The target is a protein-tyrosine-phosphatase from Gammaproteobacteria.

Target sequence: MDSVLVVCTANICRSPLAEVVLREALPKVAVESAGVAALVDESADPNARAVALEHGLDVSSHIARQIDAQLILQNELVLAMDAQQINWIVQQFPHARGRVFLLGHWSNESEVPDPYRLPIETFRDVFSLIEEYAAQWRARVG

Starting binder sequence: SRAELDAEERRLVADFKRKNARLDRLRRIVRASGSPELMERIYDLHDAVVARFFARKAEIDEAKRRQ

Predicted complex (target, then binder):
Amino acid sequence: MDSVLVVCTANICRSPLAEVVLREALPKVAVESAGVAALVDESADPNARAVALEHGLDVSSHIARQIDAQLILQNELVLAMDAQQINWIVQQFPHARGRVFLLGHWSNESEVPDPYRLPIETFRDVFSLIEEYAAQWRARVG
Amino acid sequence: SRAELDAEERRLVADFKRKNARLDRLRRIVRASGSPELMERIYDLHDAVVARFFARKAEIDEAKRRQ
Repeated sequence: MDSVLVVCTANICRSPLAEVVLREALPKVAVESAGVAALVDESADPNARAVALEHGLDVSSHIARQIDAQLILQNELVLAMDAQQINWIVQQFPHARGRVFLLGHWSNESEVPDPYRLPIETFRDVFSLIEEYAAQWRARVG
Repeated sequence: SRAELDAEERRLVADFKRKNARLDRLRRIVRASGSPELMERIYDLHDAVVARFFARKAEIDEAKRRQ
């Protein structure tokens, strides 16, 4: 497995964090991110940036972008935060069926809650989940 | 019927895409104006569009499962 696309709604909170965490956990894998309803051209959320920095990770160059057919075709694995995102992706890109999973797939299909516009403590909780789930993917595919 | 639910879903997705595209354009215009209050309203509007879409999508998905 050589490529992963990680997806959330806006591509400013969860997926920028998941992108850098997965890139560190899977250093031989190309990792990118996108949103199903992206705030196109926005930087990562300030709280996401702050939490990444607490862990020595940098999302300052992140630019939000909308998921499209090319991103789906270029990535062998697609990881989403919740079932609604999976359903949307599979409906829009039927050929992705079978390649789209939750980031929390190995934790009983657990979802990653949306921290958008919530206090930084929520972003820290989300980051911890992302770390846990990324480690589980590393154990299976790494 | 399943055909009616599929058609409604297609309309819902098309409307969602149109609203997102319009909000992307509006956000760029408002950002150039430098108004933090208008930017906040744009983010609120985006949130509402997304929330309404996923709520209605979930209702359609549930109705399809009952068929």

Every structure and binding outcome described here comes from computational prediction, not from measurement.

Step 1. Following Val13→Ser, predicted affinity is maintained relative to the parent, the best design so far. In the binder's first helix, Val13 only grazes target Gln91 and Gln92, whereas serine hydrogen-bonds to both. Such bonds may merely replace those made with water. Val13 stays.

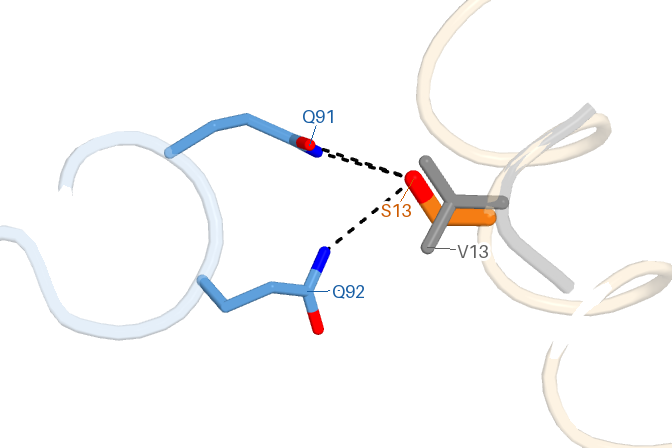
Val13→Ser beside target Gln91 and Gln92, with the old side chain gray, the new one orange and target residues blue. The close-ups each come from a single predicted structure, whose polar contacts are dashed; a bond that most other predictions lack is treated as absent in the text.

Step 2. Asn20→Leu + Lys57→Tyr is predicted to be favorable for binding. Leu20, in the first helix, settles against target Ala37, which asparagine hardly reached. In the second helix, Tyr57 replaces lysine's faint contacts with packing against target Trp88 and a hydrogen bond to Gln91. Either could help by burying nonpolar surface, and both are carried forward.

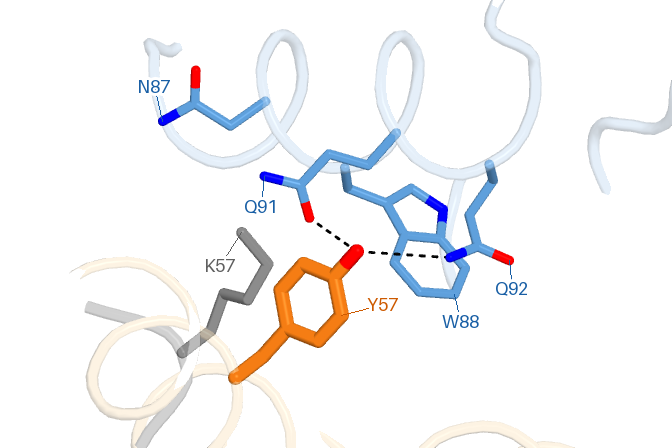
Lys57→Tyr with target Asn87, Trp88, Gln91 and Gln92.

Step 3. The binder with Asp24→Arg + His46→Ile + Asp47→Tyr + Tyr57→Asn is expected to bind far less avidly than the parent. Arg24 finds hydrogen bonds to target Ala38 and Gln66. However, Ile46 loses the bond to the target's Ala37 backbone, Tyr47 trades a salt bridge with target Arg117 for a hydrogen bond to Asp114, and Asn57 gives up target Trp88. The losses apparently dominate, and all four are discarded.

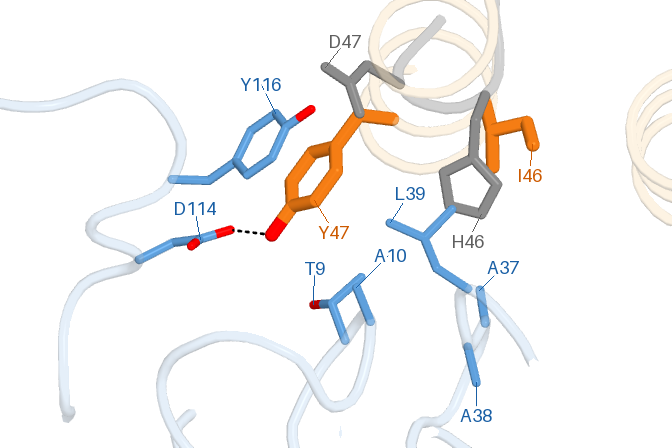
Asp47→Tyr + His46→Ile near target Ala37, Leu39, Asp114 and Tyr116.

Step 4. Carrying His46→Tyr, the binder is essentially unchanged in modelled binding. The larger ring keeps histidine's contacts with target Ala37 and Leu39 and reaches Ala10 and Tyr116. Packing lost at binder Val13, Asp24 and Val50 may offset this. His46 stays.

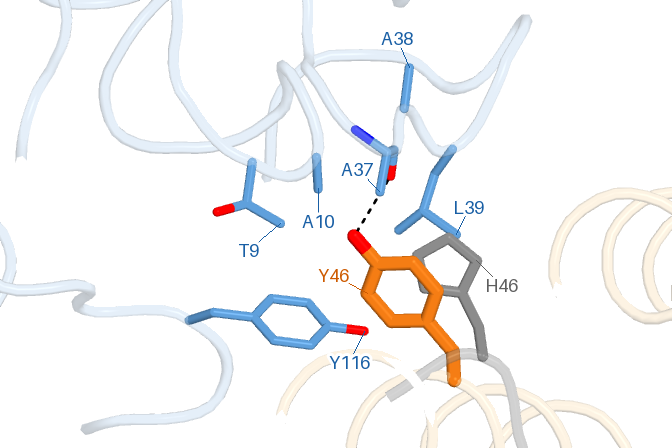
His46→Tyr among target Ala10, Ala37, Leu39 and Tyr116.

Step 5. If tested, Phe53→Met is expected to come out level with the parent. Both side chains lie against target Trp88, suggesting that this second-helix contact does not require an aromatic ring. The parent is retained.

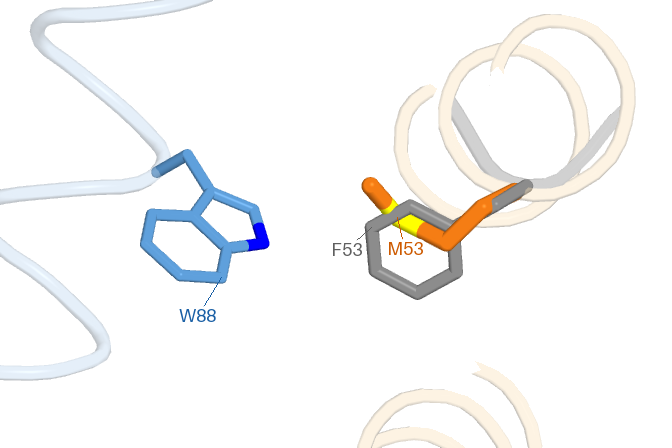
Phe53→Met beside target Trp88.

Step 6. Following Tyr43→Phe, predicted affinity increases. Removing the hydroxyl costs a hydrogen bond to target Glu42, but the ring still rests on Leu39 and Glu42 and now meets Ile12. This partly nonpolar patch may prefer a ring with no hydroxyl to desolvate. Nearby, binder Asp44 gains a bond to target Tyr116, while binder Asp47 loses its salt bridge. Phe43 joins the parent.

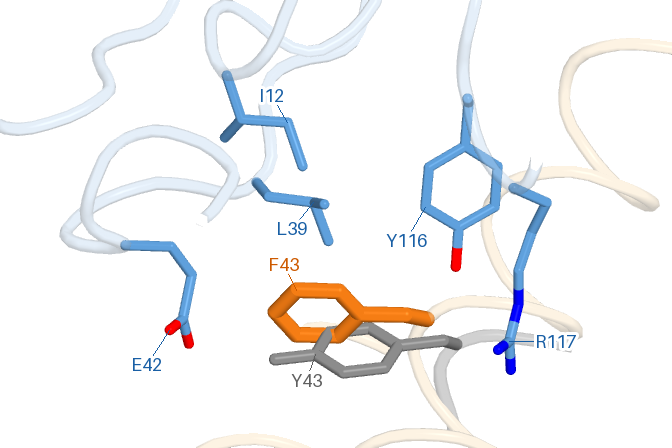
Tyr43→Phe with target Ile12, Leu39 and Glu42.

Step 7. Ser1→Gly + Arg52→Asp is computed to be unfavorable for binding. Neither position holds a lasting target contact before or after. Binder Lys17, Phe43 and Asp44 each lose an interaction, but the contacts do not explain why. Neither mutation is kept.

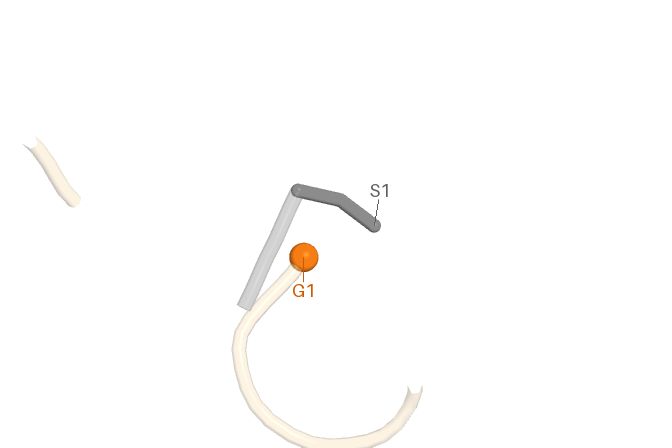
Ser1→Gly, with no target residue near enough to draw.

Step 8. The binder with Phe54→Val is expected to bind less avidly than the parent. From the second helix, phenylalanine spans target Val36, Gln84 and Trp88, while valine reaches only Gln84. Binder Val13 and Tyr57 also lose their hold on target Trp88, so the large ring probably supports the surrounding cluster. Phe54 stays.

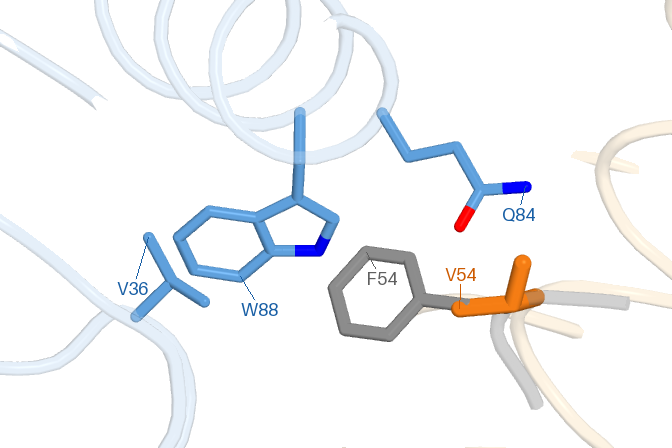
Phe54→Val with target Val36, Gln84 and Trp88.

Step 9. Carrying Arg27→Gln + Asp61→Glu, the binder is impaired in predicted binding. Gln27 hydrogen-bonds to the target's Val40 backbone and Glu42, but lacks arginine's salt bridge to Glu42 and its packing against Leu39. Glu61 loses only a glancing contact with target Asn87, making position 27 the likelier cause. Both are dropped.

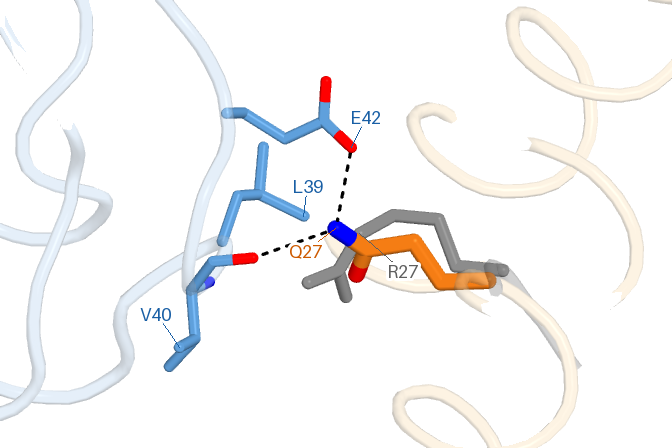
Arg27→Gln with target Leu39, Val40 and Glu42.

Step 10. If tested, Arg28→His + Arg31→Phe + Glu40→Pro + Phe54→Tyr is expected to fall far behind the parent. The variant cannot be placed reliably on the target, so its contacts are unknown. It removes the charges that paired binder Arg31 with target Glu42 and binder Glu40 with target Arg117, and proline may disturb the second helix. The parent stands.

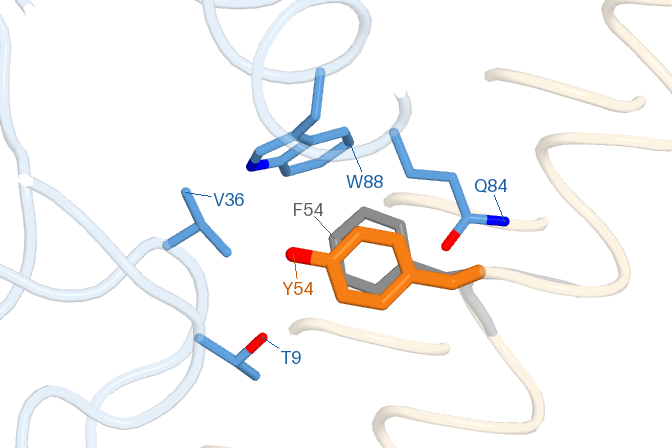
Phe54→Tyr, laid onto the parent's pose, near target Val36, Gln84 and Trp88.

Step 11. Following Arg28→Phe + Glu40→Asp + Phe43→Val + Val50→Ile, predicted affinity decreases sharply. Val43 no longer covers target Ile12, Leu39 and Glu42, and the shorter Asp40 loses the salt bridge to target Arg117. Phe28 finds no stable partner, while Ile50 keeps valine's contacts. The two shortened side chains are plausible causes, and nothing is carried forward.

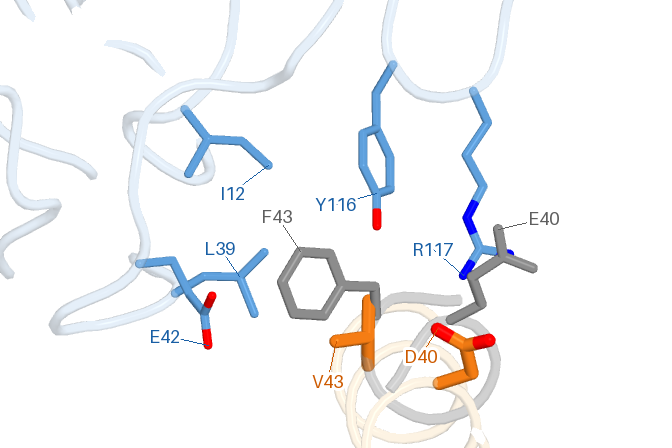
Phe43→Val + Glu40→Asp near target Ile12, Leu39, Glu42 and Arg117.

Step 12. Arg27→Leu is predicted to be unfavorable for binding. Leucine preserves the contact with target Leu39 but can neither bond to the Val40 backbone nor pair with Glu42. Together with step 9, this suggests that the site wants arginine's combination of a long aliphatic stem and a charged tip. Arg27 stays.

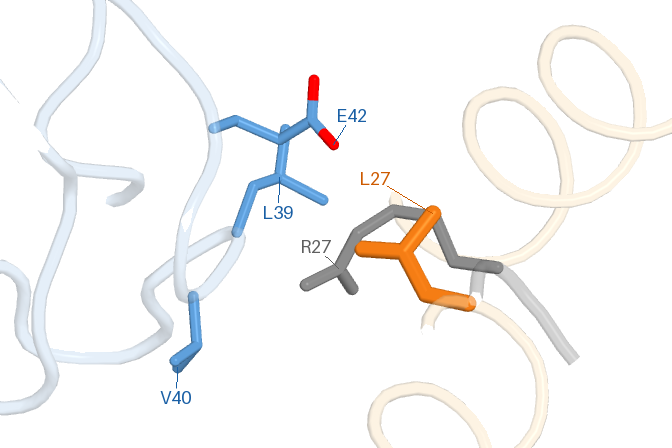
Arg27→Leu with target Leu39, Val40 and Glu42.

Step 13. The binder with Glu9→Gln + Phe16→Leu + Lys17→Leu + Asp24→Ala is expected to bind more avidly than the parent. All four lie in the first helix. Leu17 exchanges lysine's hydrogen bond to target Gln92 for packing against Gln66, while the other positions remain in marginal contact. Elsewhere, binder Asp47 regains its salt bridge to target Arg117, and binder His46 loses its bond to target Ala37. The credit cannot be divided here, and all four join the parent.

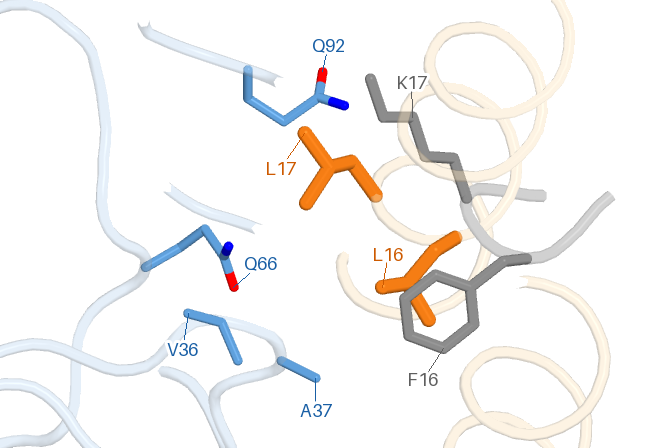
Phe16→Leu + Lys17→Leu with target Val36, Ala37, Gln66 and Gln92.

Step 14. Carrying the reversion Leu16→Phe, the binder is impaired in modelled binding. The ring contacts target Ala37 more fully than leucine does, and other contacts appear, although binder Val13 leaves target Trp88. The contacts offer no clear explanation, but the comparison favors leucine in this background, and Leu16 stays.

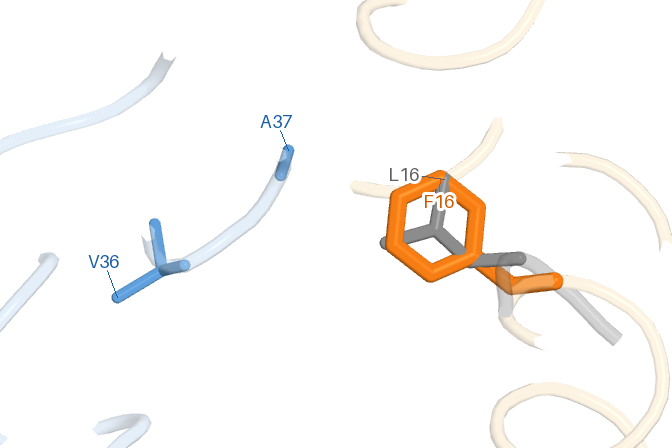
Leu16→Phe beside target Val36 and Ala37.

Step 15. If tested, Ala58→Asp is expected to finish about even with the parent. Aspartate hydrogen-bonds to target Gln84, which alanine only brushes. The cost of desolvating a carboxylate may cancel the benefit, and the parent is unchanged.

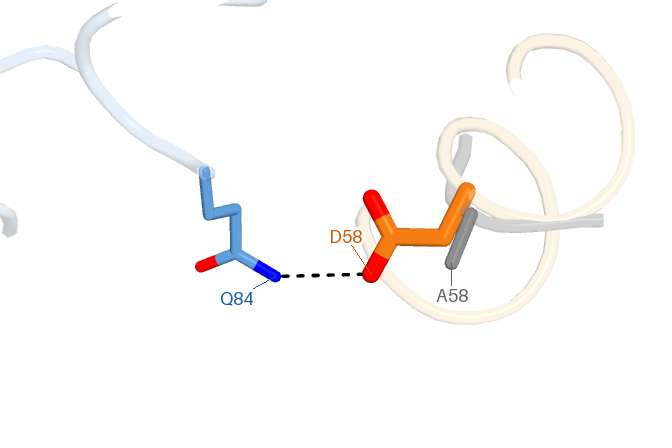
Ala58→Asp beside target Gln84.

Step 16. Following Ile42→Ala + Phe53→His + Ala58→Asp, predicted affinity increases. His53 turns nonpolar packing against target Trp88 into a hydrogen bond, Asp58 again bonds to target Gln84, and binder Tyr57 engages target Gln91. Binder position 42 has no persistent contact either way. Since Asp58 was neutral alone, the gain probably involves one of the other mutations or the combination. All three are carried forward.

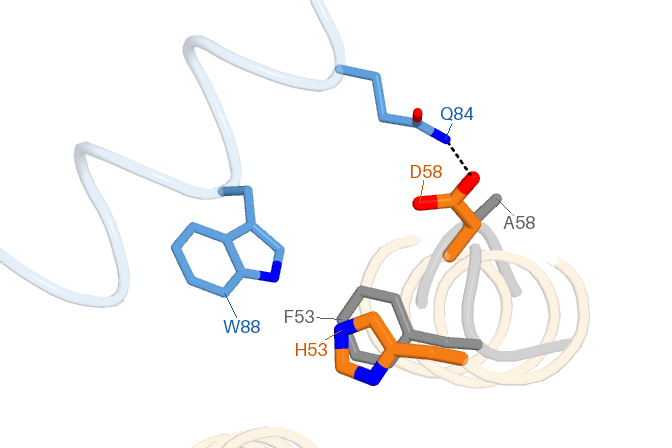
Phe53→His + Ala58→Asp with target Gln84 and Trp88.

Step 17. Gln9→Tyr + Phe43→Thr + His46→Trp + Val50→Leu is computed to be strongly unfavorable for binding. Tyr9 gains contacts around target Trp88, and Trp46 adds target Ala10, Ala37 and Tyr116. Against that, Thr43 abandons target Leu39 and Glu42, and Leu50 shifts from target Ala37 to Thr9. As in step 11, losing the ring at binder position 43 is a suspect, though it is not isolated. The set is discarded.

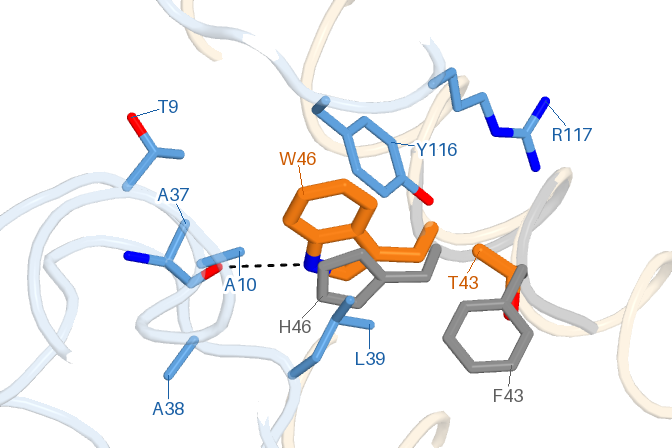
His46→Trp + Phe43→Thr near target Ala10, Ala37, Leu39, Tyr116 and Arg117.

Step 18. The binder with Phe54→Ser is expected to bind less avidly than the parent. Small, polar serine loses target Val36 and Trp88 and scarcely reaches Gln84. Like valine, it seems too short to bridge this surface. Phe54 stays.

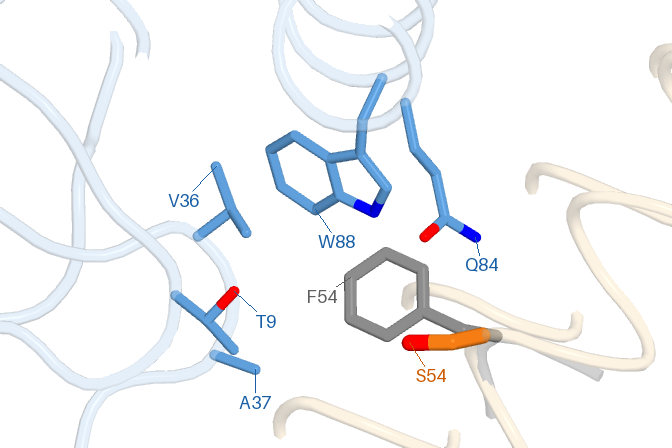
Phe54→Ser with target Val36, Gln84 and Trp88.

Step 19. Carrying Arg10→Ala + Glu40→Arg + Asp61→Thr, the binder is about unchanged in predicted binding. Ala10 sheds a faint contact with target Gln92, Arg40 forfeits the salt bridge to target Arg117, and Thr61 keeps a hydrogen bond to target Gln91 but not to Asn87. These interactions appear dispensable, at least in this combination. The parent is retained.

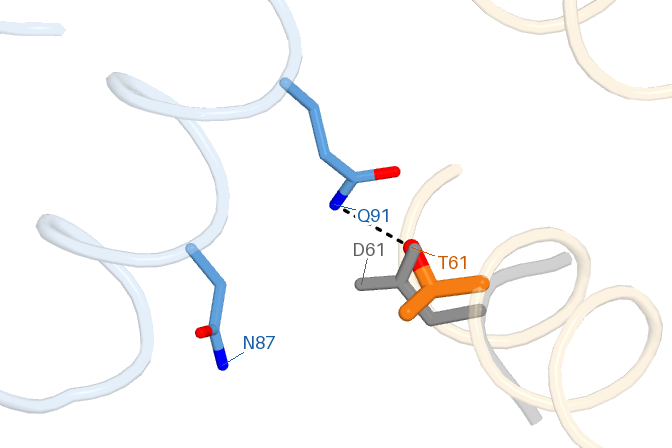
Asp61→Thr with target Asn87 and Gln91.

The best design is the one made in step 16, which is predicted to bind far better than the start. It carries Glu9→Gln + Phe16→Leu + Lys17→Leu + Asn20→Leu + Asp24→Ala + Ile42→Ala + Tyr43→Phe + Phe53→His + Lys57→Tyr + Ala58→Asp.

Final binder sequence: SRAELDAEQRRLVADLLRKLARLARLRRIVRASGSPELMERAFDLHDAVVARHFARYDEIDEAKRRQ

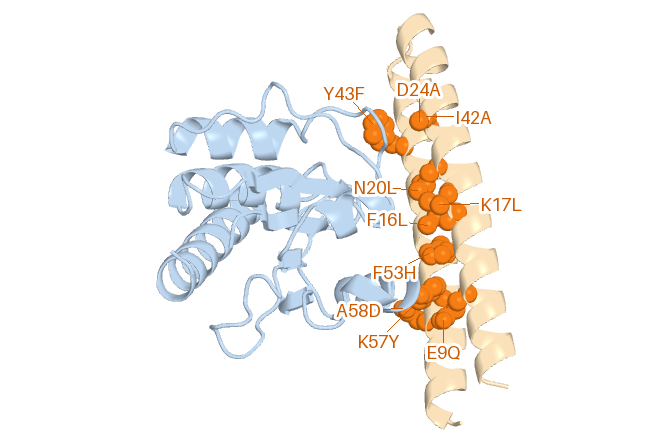
The final complex, with the target pale blue, the binder pale orange and side chains that differ from the start as orange spheres.

For this target, the predictions favor a binder that grips both the loop from Val36 to Glu42 and the helix around Trp88. The best-supported binder residues are Arg27, whose stem lies on target Leu39 while its tip engages Val40 and Glu42; Phe43, a ring without a hydroxyl over target Leu39; and Phe54, large enough to span target Val36, Gln84 and Trp88. Leucine is also preferred to phenylalanine at binder position 16. Supported only as parts of groups are binder Leu17 and Leu20, against target Gln66 and Ala37, and the polar rings of binder His53 and Tyr57, beside target Trp88. Binder Asp44 and Asp47 complement target Arg117, though neither is varied alone.

The predictions argue against shrinking binder Phe54, removing the charge of Arg27 and, less directly, replacing Phe43 with a small residue. Extra hydrogen bonds or bulk, as tried singly at binder positions 13, 46 and 58, bring no predicted gain on their own.